The target is a helix-turn-helix protein from the Bacteroidota/Chlorobiota group, and the sequence used here may be just one domain of it. The site spans several helices and nearby loops, mixing aromatic and aliphatic side chains with charged ones.

Target sequence: MADMNNITDFEDILIEKYGDKGTAKRDKYDADSLAFRLGVMLKQARKDANLTQEELAERTGTKKSYISRIERGLSDIQISTFHKLIETGLGRSLNISIG

The starting design is a 94-residue minibinder: QNLVDDLAFFLRFEANSLYRGKEEENGEAEFSDEELDEFKDIVKEIIKVIKNKLSATKIGRKKVNELEKIKPEDIKSPEDVKKLLEEFLKILKQ

Predicted starting complex, target first:
Amino acid sequence: MADMNNITDFEDILIEKYGDKGTAKRDKYDADSLAFRLGVMLKQARKDANLTQEELAERTGTKKSYISRIERGLSDIQISTFHKLIETGLGRSLNISIG
Amino acid sequence: QNLVDDLAFFLRFEANSLYRGKEEENGEAEFSDEELDEFKDIVKEIIKVIKNKLSATKIGRKKVNELEKIKPEDIKSPEDVKKLLEEFLKILKQ
């Protein structure tokens, strides 16, 4: 087991808990954490626009239950769907960068 | 600061994962002793890493003093987890 008292890098924490990149357990963490992150981003953007989940659903032709699942990180959302929620639903621009 | 942000998000994710499925089943969360102990250990290690990174500046040392008030070992219930997460994020946001 890695020495947790000497961890100085976020990757070391991930390796300790979920394993090395490319393993099945780590791939699942990567997917789950991304879904959670996108859900948090959508929820915050929706709140910043002063919209309820139902209002966002109406603007985008979706259902409140679907918005709720996305915001809770329970959906592996398609890029096109996320783009629609942000741009059509919230009137914001979705900008993606690869570092 | 990117490290601190990454660790804060990671703690939010881990806290949320503790609740996944449990709230959907009955409206109240129940944690096994093992799940709770793992979470406490993660919190302790995240706090250690953040304190080490923050101790180099006066503003960071102020946050370190506030982080030292967080007692992960006192977590006994789902409400304690929510309170701890709220306090942790409040300290880092200031």
């Amino acid at each position: 087991m890695a020495d947790m008292n000497n961890i100085t890098d976020f990757e070391d924490i991930l390796i300790e808990k979920y394993g090395d990149k490319g393993t099945a357990k780590r791939d699942k963490y990567d997917a789950d954490s991304l879904a959670f992150r996108l859900g948090v981003m959508l929820k915050q953007a929706r709140k910043d626009a002063n919209l309820t989940q139902e209002e966002l659903a109406e603007r985008t032709g979706t259902k409140k239950s679907y918005i709720s699942r996305i915001e809770r990180g329970l959906s592996d959302i398609q890029i096109s769907t996320f783009h629609k929620l942000i741009e059509t639903g919230l009137g914001r621009s979705l900008n993606i960068s690869i570092g | 600061q990117n490290l601190v942000d990454d660790l804060a998000f990671f703690l939010r994710f881990e806290a949320n994962s503790l609740y996944r499925g449990k709230e959907e089943e009955n409206g109240e969360a129940e944690f096994s002793d093992e799940e709770l102990d793992e979470f406490k250990d993660i919190v302790k290690e995240i706090i250690k890493v953040i304190k080490n990174k923050l101790s180099a500046t006066k503003i960071g040392r102020k946050k370190v003093n506030e982080l030292e008030k967080i007692k992960p070992e006192d977590i006994k219930s789902p409400e304690d987890v929510k309170k701890l997460l709220e306090e942790f994020l409040k300290i880092l946001k200031q």

Every structure and outcome here is a computed prediction, and none has been tested at the bench. Each variant is built on and compared with the best design so far, called the parent sequence.

Mutating binder asparagine 16 to isoleucine greatly reduces predicted binding. In the parent, Asn16 sits in the first helix against target Phe36. A hydrophobic replacement might seem to suit that ring, but the variant yields no reliable complex. Isoleucine's branch near the backbone may fit poorly here.

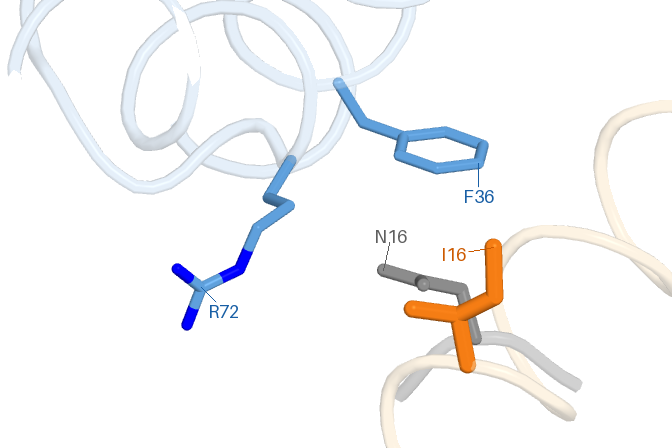
Asparagine 16 to isoleucine beside target Phe36 and Arg72, with the old side chain gray, the new one orange and target residues blue. Dashes in these pictures mark polar contacts in a single prediction; the text follows the consensus of the predictions, so the two can differ.

A variant combining phenylalanine 9 to tyrosine, glutamate 45 to tyrosine and lysine 53 to tyrosine is predicted to be neutral. In the first helix, Tyr9 keeps target Arg37 and trades Phe36 for Val40. In the second, Tyr45 gains a hydrogen bond to target Asp9 and touches Ile13, while position 53 loses its hydrogen bond to the target's Thr8 backbone. The binder shifts, and gains and losses may cancel.

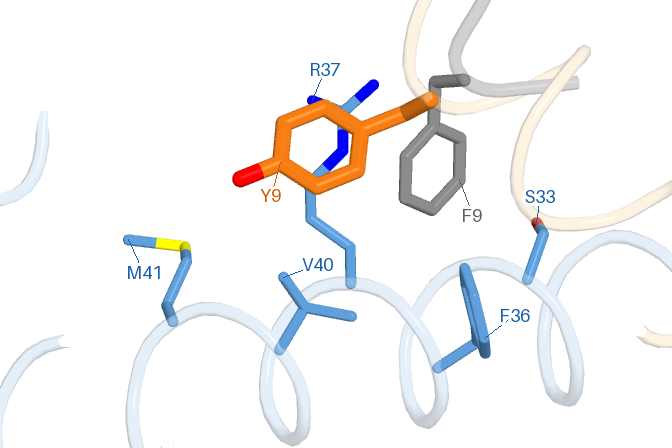
Phenylalanine 9 to tyrosine, near target Phe36, Arg37 and Val40.

With glutamine 1 to serine and glutamate 45 to glutamine, predicted binding is greatly improved. Neither position had a lasting target contact, and Ser1 still has none. Gln45, however, nestles against target Met4, Ile7 and Ile13, and binder Glu14 gains a salt bridge to target Lys17. Removing a charge beside a hydrophobic patch is a plausible explanation, though neither mutation is tested alone. Both enter the parent sequence.

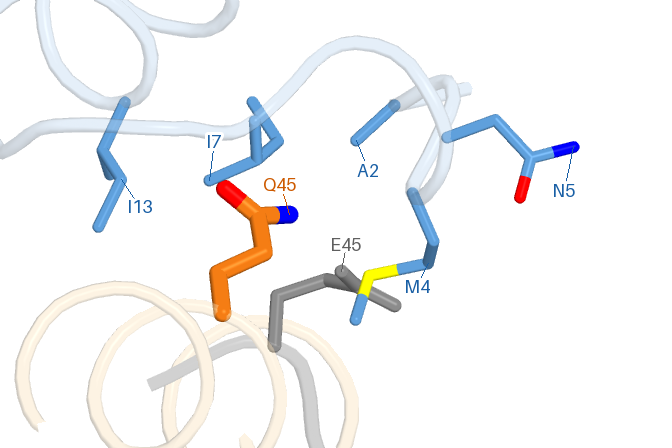
Glutamate 45 to glutamine, with target Met4, Ile7 and Ile13.

Changing leucine 7 to tyrosine has a negative predicted effect. Leu7, in the first helix, rests on target Phe10. Tyrosine keeps that contact, hydrogen bonds to the same residue's backbone and reaches target Ile13, so the contacts alone do not explain the decline.

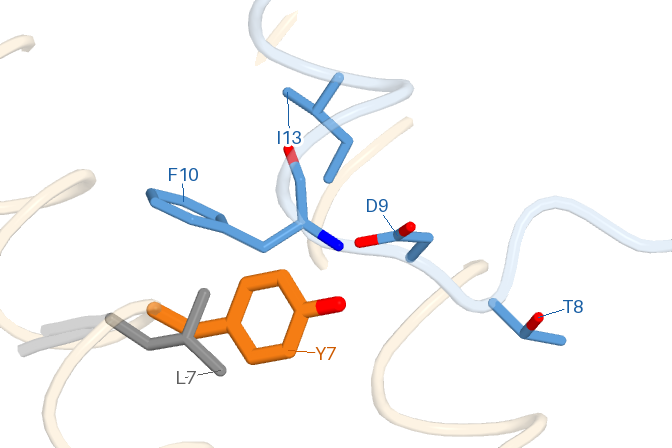
Leucine 7 to tyrosine, beside target Phe10 and Ile13.

Together, phenylalanine 10 to histidine and phenylalanine 13 to glycine are predicted to be strongly deleterious. Binder Phe10 lies among target Phe10, Ile13, Leu14, Tyr18 and Tyr29, while binder Phe13, one turn along, meets target Tyr29, Asp32, Ser33 and Phe36. The variant cannot be placed with confidence. Making one ring polar and deleting the other probably strips out much of the hydrophobic interface, and glycine may also loosen the helix.

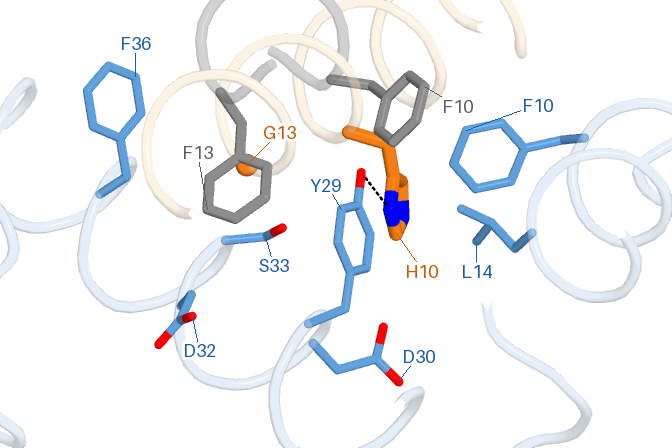
Phenylalanine 10 to histidine and phenylalanine 13 to glycine, facing target Phe10, Leu14, Tyr29 and Phe36.

Predicted binding is reduced by glutamate 14 to lysine. Glu14, in the first helix, forms a salt bridge with target Lys17 and a hydrogen bond with target Tyr18. Lysine keeps the hydrogen bond but loses the bridge, presumably leaving two positive charges close together. Binder Phe10 also slips off target Ile13 and Leu14.

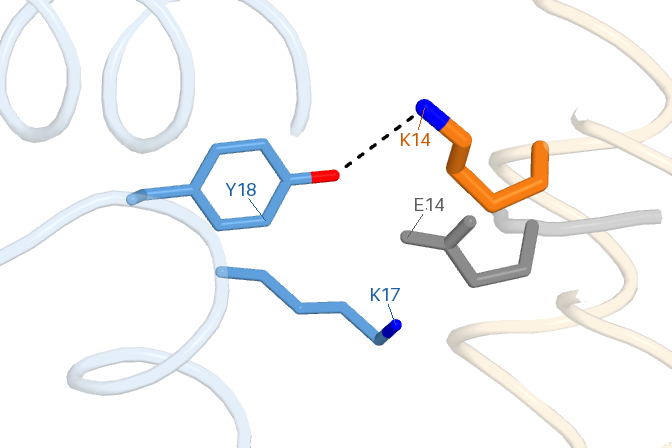
Glutamate 14 to lysine, with target Lys17 and Tyr18.

The combination of aspartate 6 to asparagine, glutamate 14 to arginine and arginine 20 to tyrosine is predicted to be deleterious. Asn6 still touches target Phe10, and Tyr20, in a loop, settles against target Arg72. Arg14 only grazes target Tyr18 and Tyr29, giving up both the salt bridge and the hydrogen bond. This fits a preference for an acid at position 14, although the other mutations may contribute.

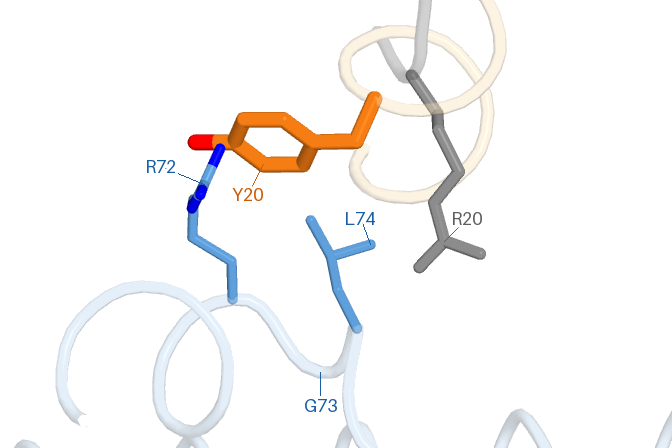
Arginine 20 to tyrosine, near target Arg72, Gly73 and Leu74.

On its own, phenylalanine 9 to tyrosine improves predicted binding. The ring keeps its contacts with target Arg37 and Val40 and now extends to Met41. Tyrosine's extra length and polar tip may suit this partly charged, partly hydrophobic surface. The same mutation was part of a neutral variant earlier, so its companions or the older parent may have masked the benefit. Tyr9 is carried forward.

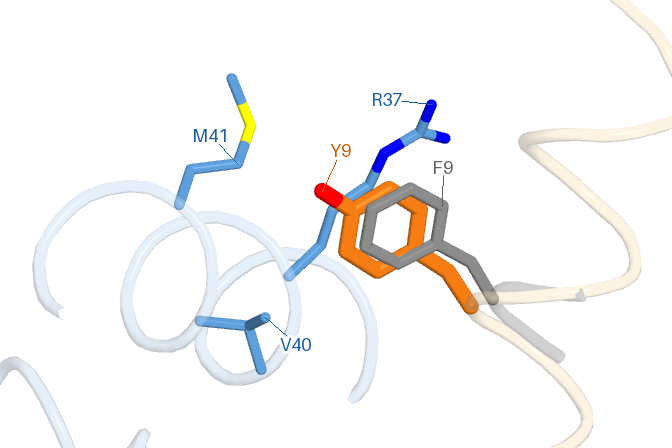
Phenylalanine 9 to tyrosine, against target Arg37, Val40 and Met41.

For valine 43 to serine with lysine 76 to glutamate, the predicted effect is negative. Neither position, one in the second helix and one in a loop, steadily touches the target before or after. Yet binder Gln45 loses target Met4 and Ile7, and binder Asp6 loses target Phe10. The effect seems indirect, perhaps through weaker support for the second helix.

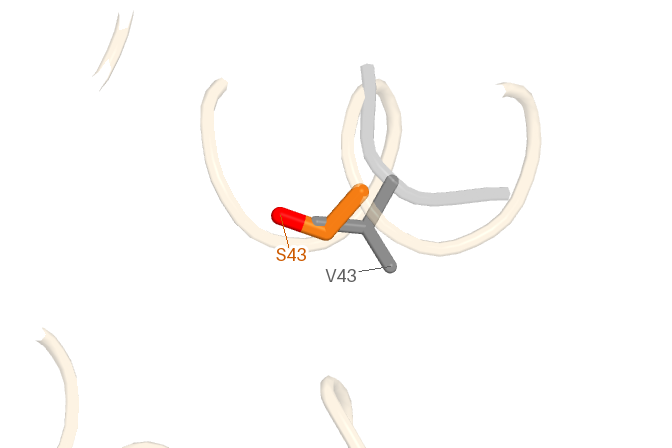
Valine 43 to serine, with no target residue close enough to show.

Mutating valine 49 to glutamine sharply reduces predicted binding. From the second helix, Val49 presses against target Asp9, Phe10 and Ile13, whereas glutamine retains only Asp9. Binder Gln45 also leaves target Met4 and Ile7, and binder Lys48 loses its hydrogen bond to the Met4 backbone. A longer, polar side chain apparently cannot replace the compact hydrophobic one.

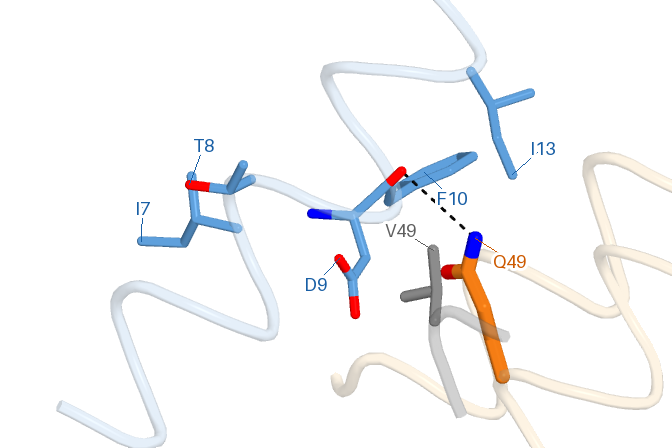
Valine 49 to glutamine, beside target Asp9, Phe10 and Ile13.

Aspartate 74 to asparagine leaves predicted binding unchanged. This loop position has no persistent target contact with either side chain. Binder Gln45 picks up a hydrogen bond to target Glu16 without evident benefit, and the parent sequence stays as it is.

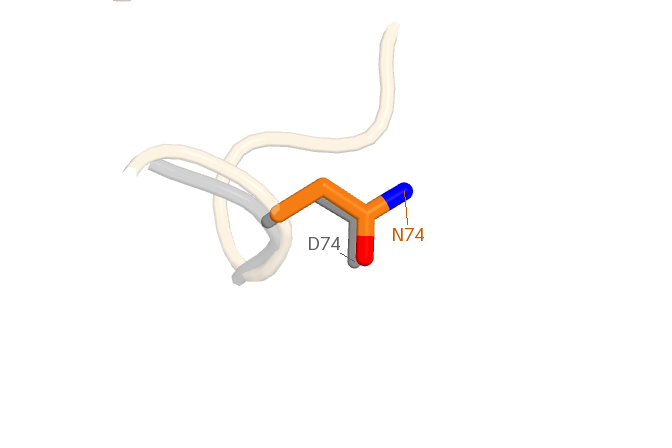
Aspartate 74 to asparagine, with no target residue nearby.

A variant carrying asparagine 16 to leucine, isoleucine 46 to glutamate and lysine 48 to arginine has a strongly negative predicted effect. In the parent, Asn16 touches target Phe36, Ile46 brushes target Ile13, and Lys48 lies along target Ile7 while bonding to the Met4 backbone. No dependable complex emerges to separate the causes. Glu46 may put a charge in hydrophobic surroundings, and Leu16 echoes the earlier hydrophobic replacement of Asn16, this time without a branch near the backbone.

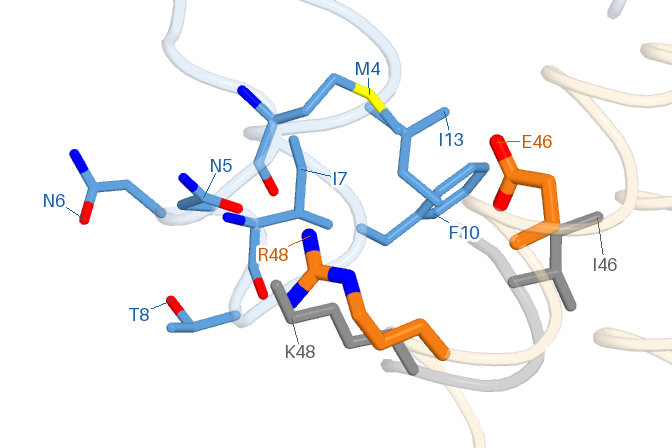
Lysine 48 to arginine and isoleucine 46 to glutamate, overlaid on the parent's pose near target Met4, Ile7 and Ile13.

Predicted binding is greatly reduced when phenylalanine 13 to valine is combined with glutamine 45 to isoleucine and lysine 53 to serine. All three original residues touch the target: Phe13 between Tyr29 and Phe36, Gln45 at Met4, Ile7 and Ile13, and Lys53 at Asp9. The variant's position on the target is uncertain. Loss of the large ring is a likely contributor, but it is not isolated.

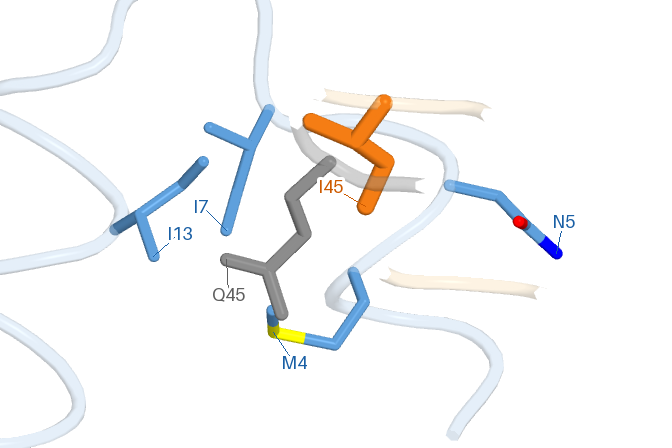
Glutamine 45 to isoleucine, with target Met4, Ile7 and Ile13.

Pairing aspartate 6 to isoleucine with glutamate 14 to lysine is predicted to be highly deleterious. Ile6 keeps the contact with target Phe10 but cannot form Asp6's salt bridge to target Arg37. Lys14 again holds target Tyr18 while losing Lys17, and the binder moves on the target. The drop is larger than for Lys14 alone in an earlier parent, suggesting that both charge pairs matter.

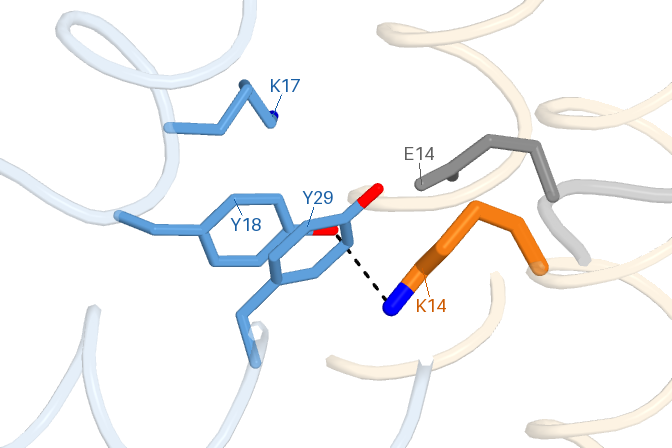
Glutamate 14 to lysine, near target Lys17, Tyr18 and Tyr29.

Changing arginine 12 to alanine is predicted to be neutral. Both side chains touch target Phe36 from the first helix, so arginine's length and charge appear to add little. The parent keeps Arg12.

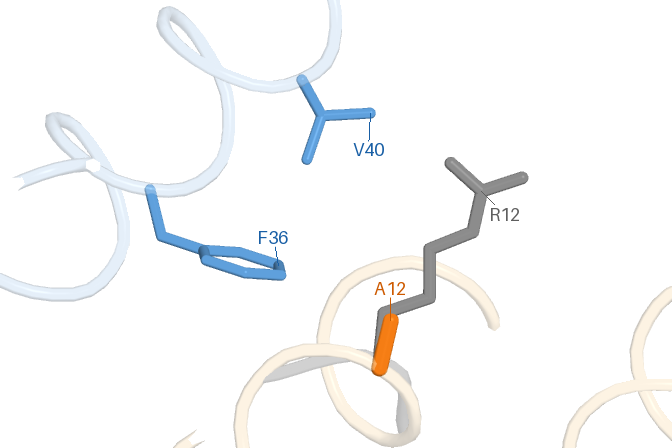
Arginine 12 to alanine, beside target Phe36 and Val40.

With arginine 12 to glutamine, alanine 15 to valine and tyrosine 19 to phenylalanine, the predicted effect is positive. Gln12 rests on target Phe36 as arginine did, while positions 15 and 19, in the same helix, make no regular target contact before or after. The contacts do not explain the gain, and no single mutation can be credited. All three are kept.

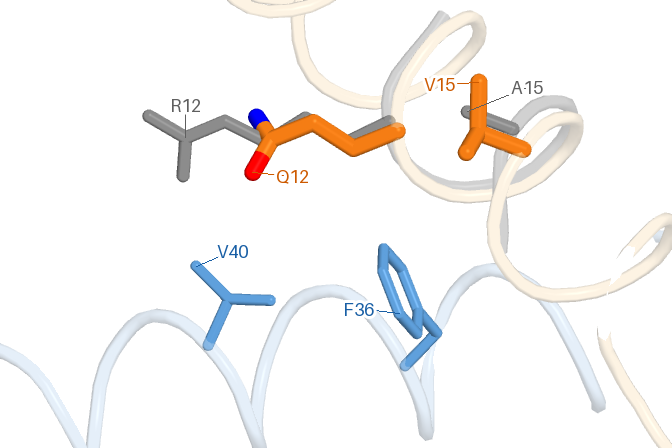
Arginine 12 to glutamine and alanine 15 to valine, with target Phe36 and Val40.

This variant is the best design overall, with a confidently modelled interface and predicted binding greatly improved over the start. It carries Ser1, Tyr9, Gln12, Val15, Phe19 and Gln45.

Final sequence: SNLVDDLAYFLQFEVNSLFRGKEEENGEAEFSDEELDEFKDIVKQIIKVIKNKLSATKIGRKKVNELEKIKPEDIKSPEDVKKLLEEFLKILKQ

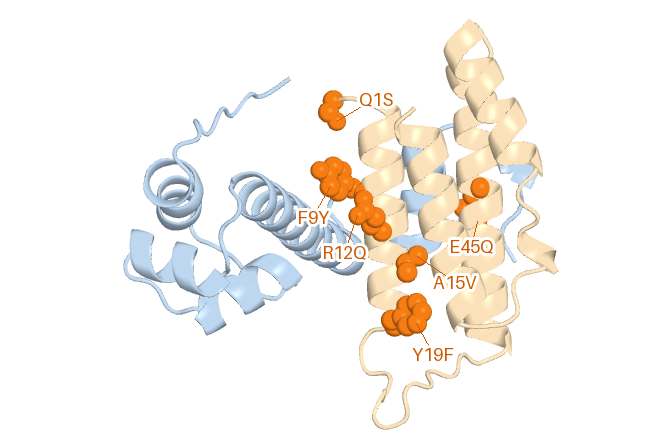
The whole final complex, with the target pale blue, the binder pale orange and side chains that differ from the start as orange spheres.

Against this target, the predictions favor an aromatic face on the binder's first helix. Binder Phe10 and Phe13 cover the surface running from target Phe10 and Leu14 to Tyr29 and Phe36, and binder Tyr9 reaches target Arg37, Val40 and Met41. Acids flank these rings, with binder Asp6 paired to target Arg37 and binder Glu14 to target Lys17 and Tyr18. Leucine is preferred over tyrosine at position 7 and asparagine over isoleucine at 16, while position 12 tolerates varied side chains.

On the second helix, the predictions favor compact, hydrophobic Val49 against target Phe10 and Ile13, with uncharged Gln45 and the backbone hydrogen bonds of Lys48 holding target Met4 and Ile7. They argue against a positive charge at binder position 14 or a longer polar residue at 49. Less directly, since the evidence comes from combined mutations, they also disfavor replacing the binder's phenylalanines at 10 and 13 or putting polar residues at 43 and 46.